# Side-chain replacements in a minibinder for an N-acetyltransferase

The target is an N-acetyltransferase from the TACK group.

Target sequence: MASLAHVDYDVKIGNNTMIEGLVYIPPLSRIGNNVFIGPSASLTNDPFPPSEKLIGVTIKDNAIIGSRAVIKAGVTVGENSVVAMGAVVTKDVPANTVVGGVPAKEMYSREEYDKKQLDWKNSN

Starting binder sequence: SEELVQDVREMLASPGMSNLHRFRIIVTIIPVFLRTNPDTPENRATLRAFRQMRRDLRAAAIADAQ

A model of the two together, with the target as the first chain:
């Protein structure tokens, strides 16, 4: 079952959020409403292991996390943002922004992403 | 860059990950890095570091399976 992702303690997940299989979510992470997290994405913990200070990852409402993306502990992924497939996110992602690559960098706006998605859905 | 390599090392050291999981991550990172970064001396050094991590993690994952 894809919903058997590894979700650690003290994680909060909002409404209508979909988390695909093999996703790793560390303790203290906060995931908002209407978030999509693609298969095999990894949210990471503790930037200075071994350590007693756990930080988790924050993903705001309506964000899309592409499959196999990796997100550094302590990062906030802003609302309506998109993390492209396979991206390595080492810094906060601004709201309404699409980021990608290793390291992840801003590519274009969420508005442009939505337009591309709509155009794709309408194509034959 | 040395900062990116260190960030990746720290992320791969996340508690609760198996060495197989870590290996799967580095295997994905390498092709994306190559596709999204120019061929420069700094990026070749970064790539060498990622490839060394891949070798080490493969060995660690195999050892865990024994």
């Amino acid at each position: 079952m894809a919903s058997l992702a590894h979700v650690d303690y003290d994680v909060k997940i909002g409404n209508n959020t979909m988390i695909e299989g093999l996703v790793y979510i560390p303790p203290l992470s906060r995931i908002g409403n209407n978030v999509f997290i693609g298969p095999s994405a990894s949210l990471t913990n503790d930037p200075f292991p071994p350590s007693e200070k756990l930080i988790g990852v924050t993903i705001k409402d309506n964000a899309i996390i592409g499959s196999r993306a990796v997100i550094k502990a302590g990062v906030t992924v802003g609302e309506n943002s998109v993390v492209a497939m396979g991206a390595v996110v080492t810094k906060d992602v601004p709201a309404n922004t699409v980021v990608g690559g290793v390291p992840a960098k801003e590519m274009y706006s969420r508005e442009e992403y939505d337009k591309k998605q709509l155009d794709w859905k309408n194509s034959n | 860059s040395e900062e990116l390599v260190q960030d990746v090392r720290e992320m791969l050291a996340s508690p609760g990950m198996s060495n197989l999981h870590r290996f799967r991550i580095i295997v994905t990172i390498i092709p994306v890095f190559l596709r999204t970064n120019p061929d420069t001396p700094e990026n070749r050094a970064t790539l060498r570091a990622f490839r060394q991590m891949r070798r080490d993690l493969r060995a660690a994952a195999i050892a865990d399976a024994q």

All structures and binding effects here are computed, not measured, and may be mistaken.

1. The binder replacement E10D scores about level with the starting design, which remains the running best. In the first helix, E10 rests against target P47, whereas the shorter aspartate meets P49. Binder S14 and P15 lose hydrogen bonds to the target while I29 reaches target V102, with little net effect.

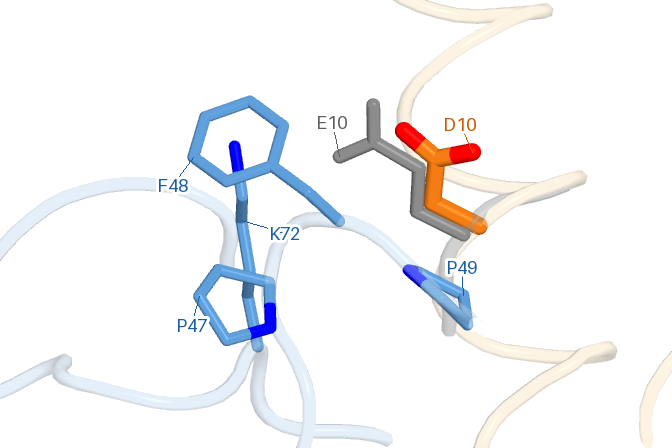
E10D near target P47, F48, P49 and K72, with the old side chain gray, the new one orange and the target blue. Only one of the repeated predictions is pictured each time, with dashes for its possible hydrogen bonds; the text counts only contacts that most of the models share.

2. With D7Y, predicted affinity falls. Binder D7, in the first helix, lies against target K72 and T90 and forms a salt bridge with the lysine. Tyrosine touches the same residues but lacks the negative charge, which probably explains the decline despite new hydrogen bonds from the binder's second helix.

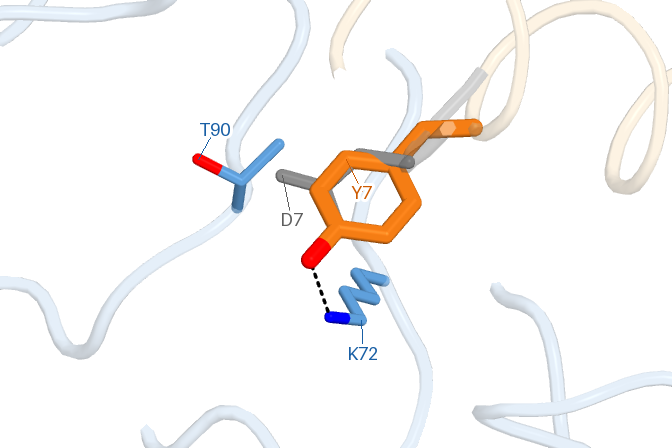
D7Y beside target K72 and T90.

3. F50V leaves predicted affinity essentially unchanged and is not kept. F50, in the binder's third helix, only grazes target V102, and valine makes no lasting contact. The ring appears to contribute little to the interface.

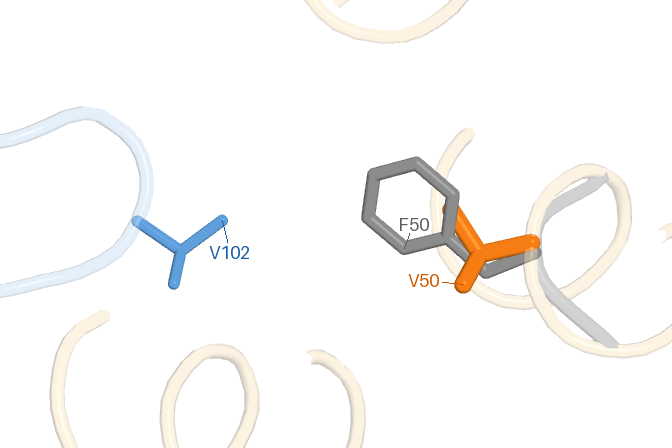
F50V with target V102.

4. Together, E10M and N37M score about the same as the running best, and neither is kept. Binder M10 lies against target F48 and P49 instead of P47. In a binder loop, M37 gives up the asparagine's hydrogen bond to the backbone of target V102. The replacements may offset each other, or both may matter little.

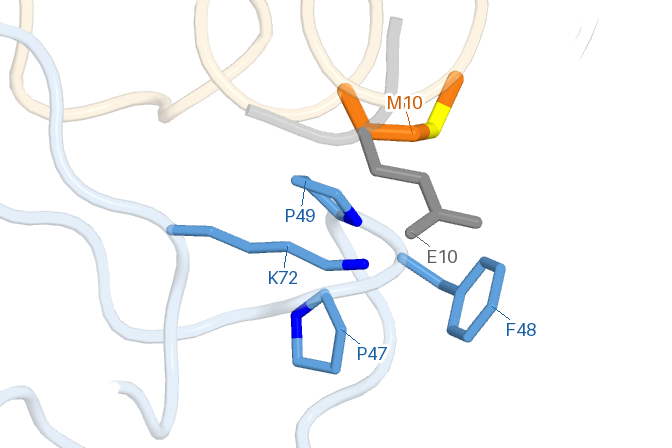
E10M near target P47, F48, P49 and K72.

5. M11I is predicted to bind better and becomes the running best. Methionine in the binder's first helix touches target T44, K72 and V88; isoleucine touches V70 and K72. Binder E10 also gains a salt bridge to K72. That bridge appeared in round 3 without benefit, so the likelier cause is the fit of a compact, branched side chain against V70.

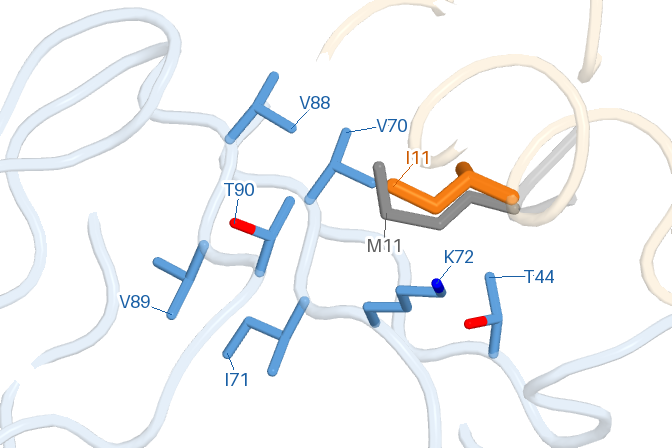
M11I among target T44, V70, K72 and V88.

6. The pair V32K and T36E scores below the running best. In the binder's second helix, K32 retains valine's contacts with target G86, G101 and V102, while E36 trades contact with G101 for a hydrogen bond to the V102 backbone. Charged groups may be costly to shield from water on this largely nonpolar patch, though either replacement could be responsible.

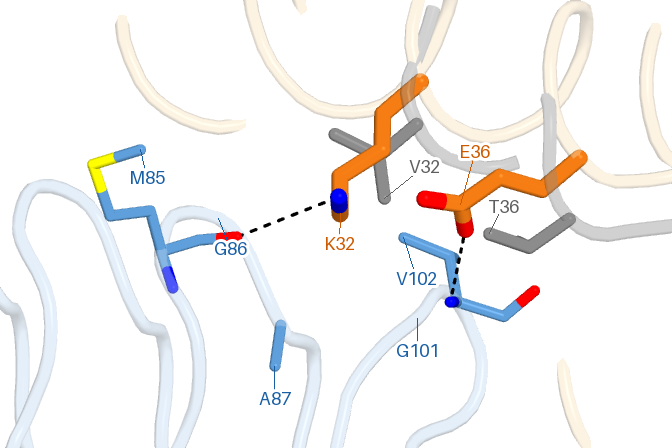
V32K and T36E near target G86, G101 and V102.

7. Predicted affinity holds steady with L4F, so leucine stays. Near the start of the binder's first helix, L4 covers target V102 and P103. Phenylalanine also reaches V88 and T90, but binder V32 loses contact with target G86. The site accepts a larger hydrophobic group without rewarding it.

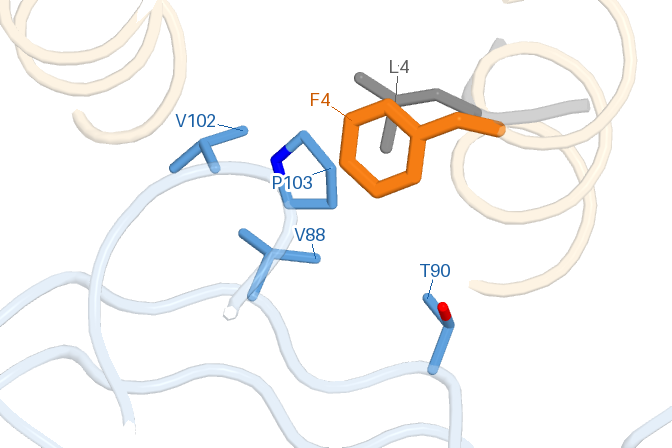
L4F against target V88, T90, V102 and P103.

8. Predicted affinity rises with E10H, which joins M11I in the running best. Binder E10 had been touching target P49 and pairing with K72. Histidine gives up that salt bridge, settles against target P47, F48 and P49, and hydrogen-bonds to the P47 backbone. A small ring that can also donate a hydrogen bond seems to suit this loop, a combination that neither aspartate nor methionine offers.

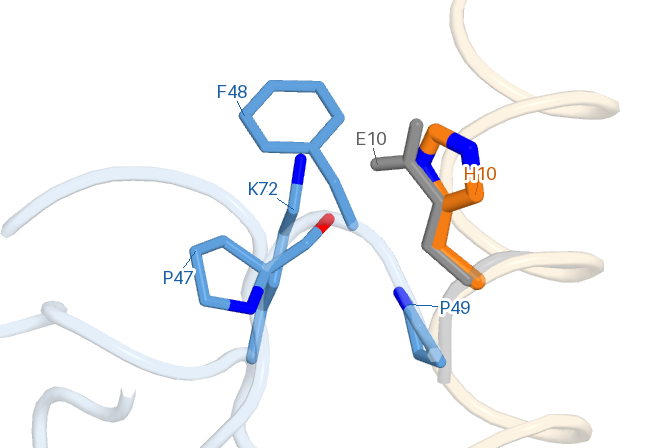
E10H near target P47, F48, P49 and K72.

9. A design carrying P15A and V32E is predicted to bind worse. In the binder's first loop, alanine loses proline's contact with target D46, and its backbone hydrogen-bonds to target N45 instead of Y24. Binder E32 still touches target G86 and V102 but leaves G101. As in round 6, a charge at position 32 accompanies a decline, although removing the rigid proline could also contribute.

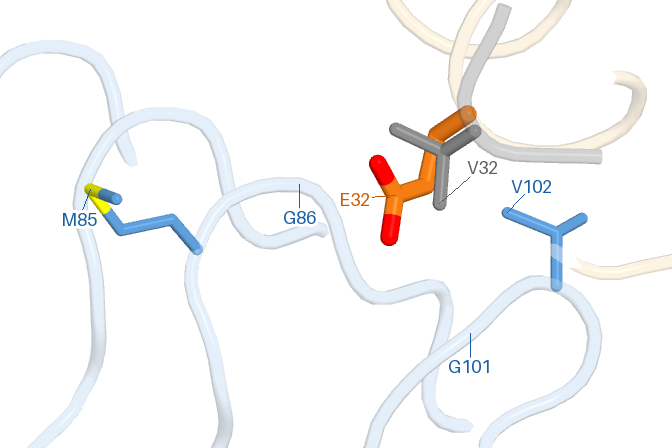
V32E near target G86, G101 and V102.

10. L4E with D7S scores far below the running best. Binder E4 keeps contact with target P103 but loses V102, and S7 only brushes target K72 and T90. Hydrophobic cover and a salt bridge thus vanish from the first helix together, and their shares of the loss cannot be separated.

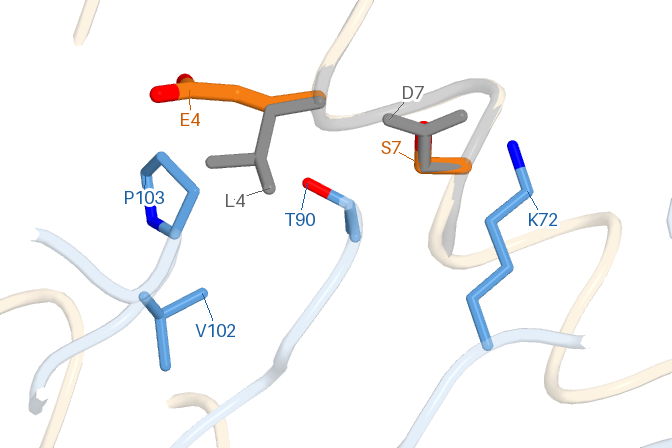
L4E and D7S with target K72, T90, V102 and P103.

11. A59E makes no appreciable difference to predicted affinity and is not carried forward. Neither alanine nor glutamate at this site in the binder's third helix makes sustained contact with the target, so the added charge has no evident partner there.

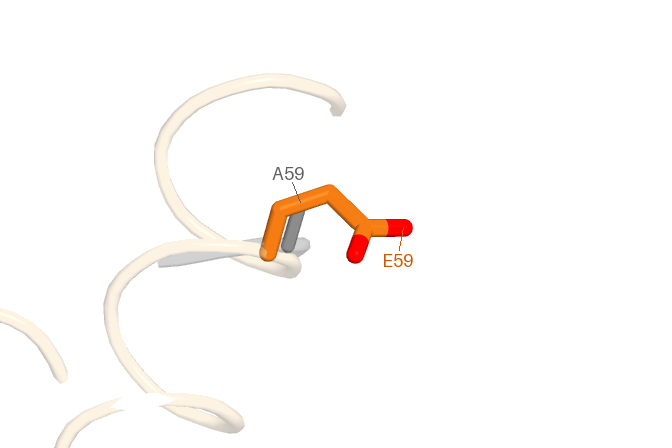
A59E, with no target residue close enough to be drawn.

12. Q6E and H21R together score above the running best, and both are kept. Position 6, in the binder's first helix, stays clear of the target. In the second helix, R21 preserves histidine's contact with target Y24 and hydrogen bond to S42, and its longer reach adds a hydrogen bond to the backbone of target L22. Binder S14 also bonds to the backbone of target N45 and D46. Arginine is the more plausible source of the gain, but it is never tested alone.

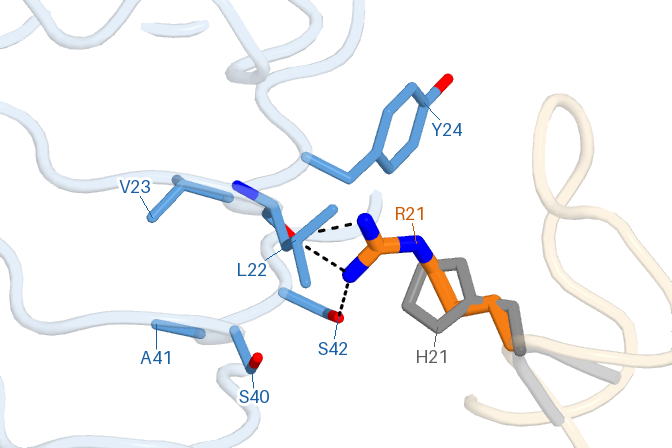
H21R near target L22, Y24 and S42.

13. Predicted affinity falls sharply with D7S and S14Y. Binder S7 hydrogen-bonds to target K72 but cannot form a salt bridge. In the binder's first loop, Y14 spreads over target Y24, P26, T44, N45 and D46, replacing serine's bonds to the target backbone with bonds to Y24 and N45. Its neighbors P15 and M17 lose their contacts with target D46 and Y24, respectively. The bulky ring may displace the loop, although the missing charge at position 7 could account for much of the loss.

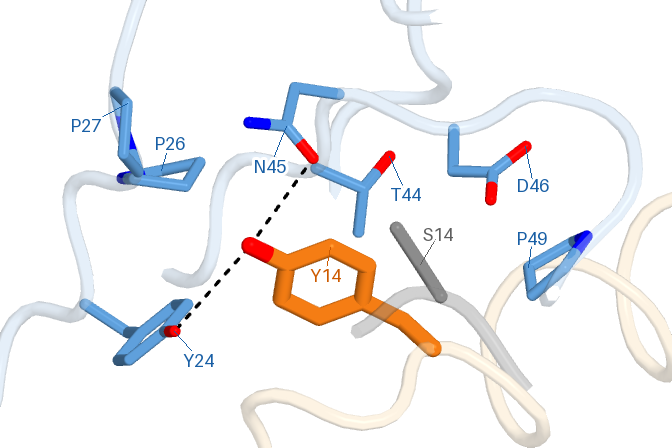
S14Y near target Y24, P26, T44, N45 and D46.

14. I29W is predicted to bind much worse. Isoleucine in the binder's second helix sits on target V88, and tryptophan extends to V70 and V102 as well. However, binder S14 loses its bonds to the target backbone, and M17 leaves target Y24. The large ring probably shifts the binder and loosens its fit elsewhere.

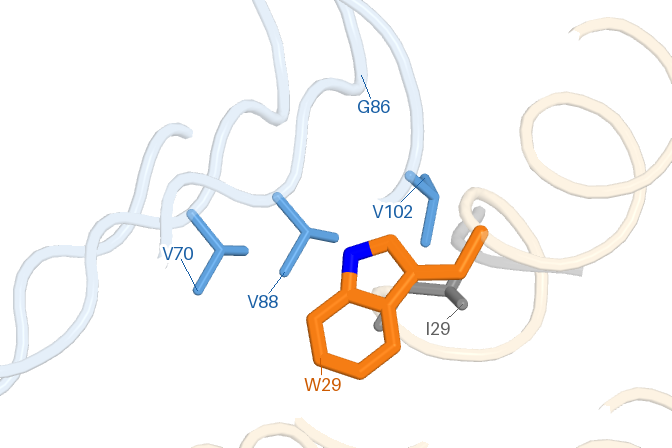
I29W among target V70, V88 and V102.

15. H10W scores below the running best. Tryptophan touches target P47, F48 and K72, but loses histidine's contact with P49 and hydrogen bond to the P47 backbone. Ring size and donor placement seem to matter more here than aromatic character alone.

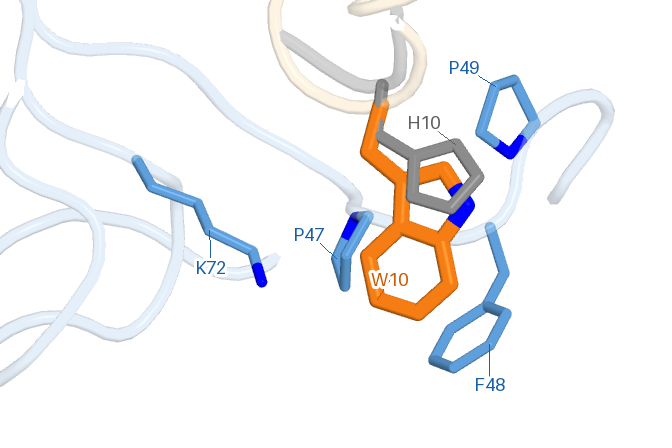
H10W near target P47, F48, P49 and K72.

16. When D7Y is made in the current running best, predicted affinity falls steeply. Tyrosine again touches target K72 and T90 without a salt bridge, and binder S14 loses its bonds to the target backbone. The penalty exceeds that in round 2, perhaps because D7 is now the only acidic partner of K72.

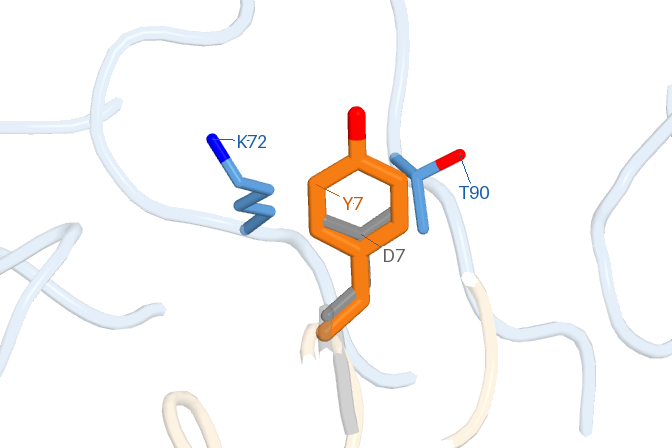
D7Y in the later design, beside target K72 and T90.

The best design overall comes from round 12 and carries Q6E, H10 in place of E10, M11I and H21R. It is predicted to bind far better than the starting design, with a confidently modelled interface.

Final binder sequence: SEELVEDVRHILASPGMSNLRRFRIIVTIIPVFLRTNPDTPENRATLRAFRQMRRDLRAAAIADAQ

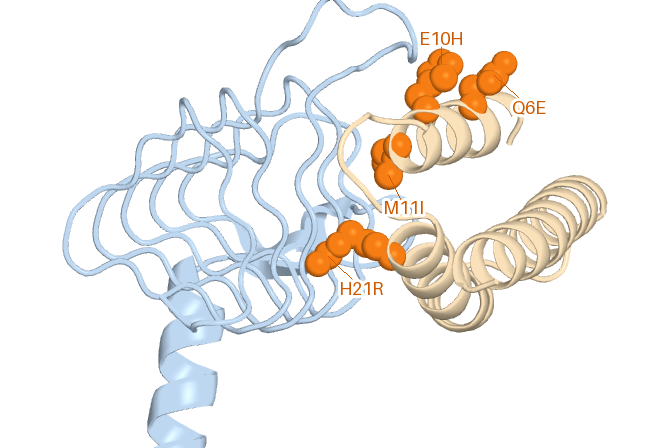
The final complex, with the target pale blue, the binder pale orange and the side chains that differ from the start as orange spheres.

For this target, the predictions favor an acidic residue at binder position 7, paired with target K72; every design lacking it scores lower. They favor histidine at 10 against the target's P47–P49 loop, isoleucine at 11 against target V70 and, less certainly, arginine at 21 reaching target L22, Y24 and S42. Nonpolar side chains at binder positions 4, 29 and 32 suit the patch formed by target G86, V88 and G101–P103, and a small serine at 14 fits beside the backbone of target N45 and D46. Binder positions 50 and 59 appear to matter little.

The predictions argue against tryptophan at binder positions 10 and 29. Charges at 4 or 32 and tyrosine at 14 also look unfavorable, though each is tested only alongside another replacement. Throughout, a close fit and well-placed polar bonds count for more than added bulk.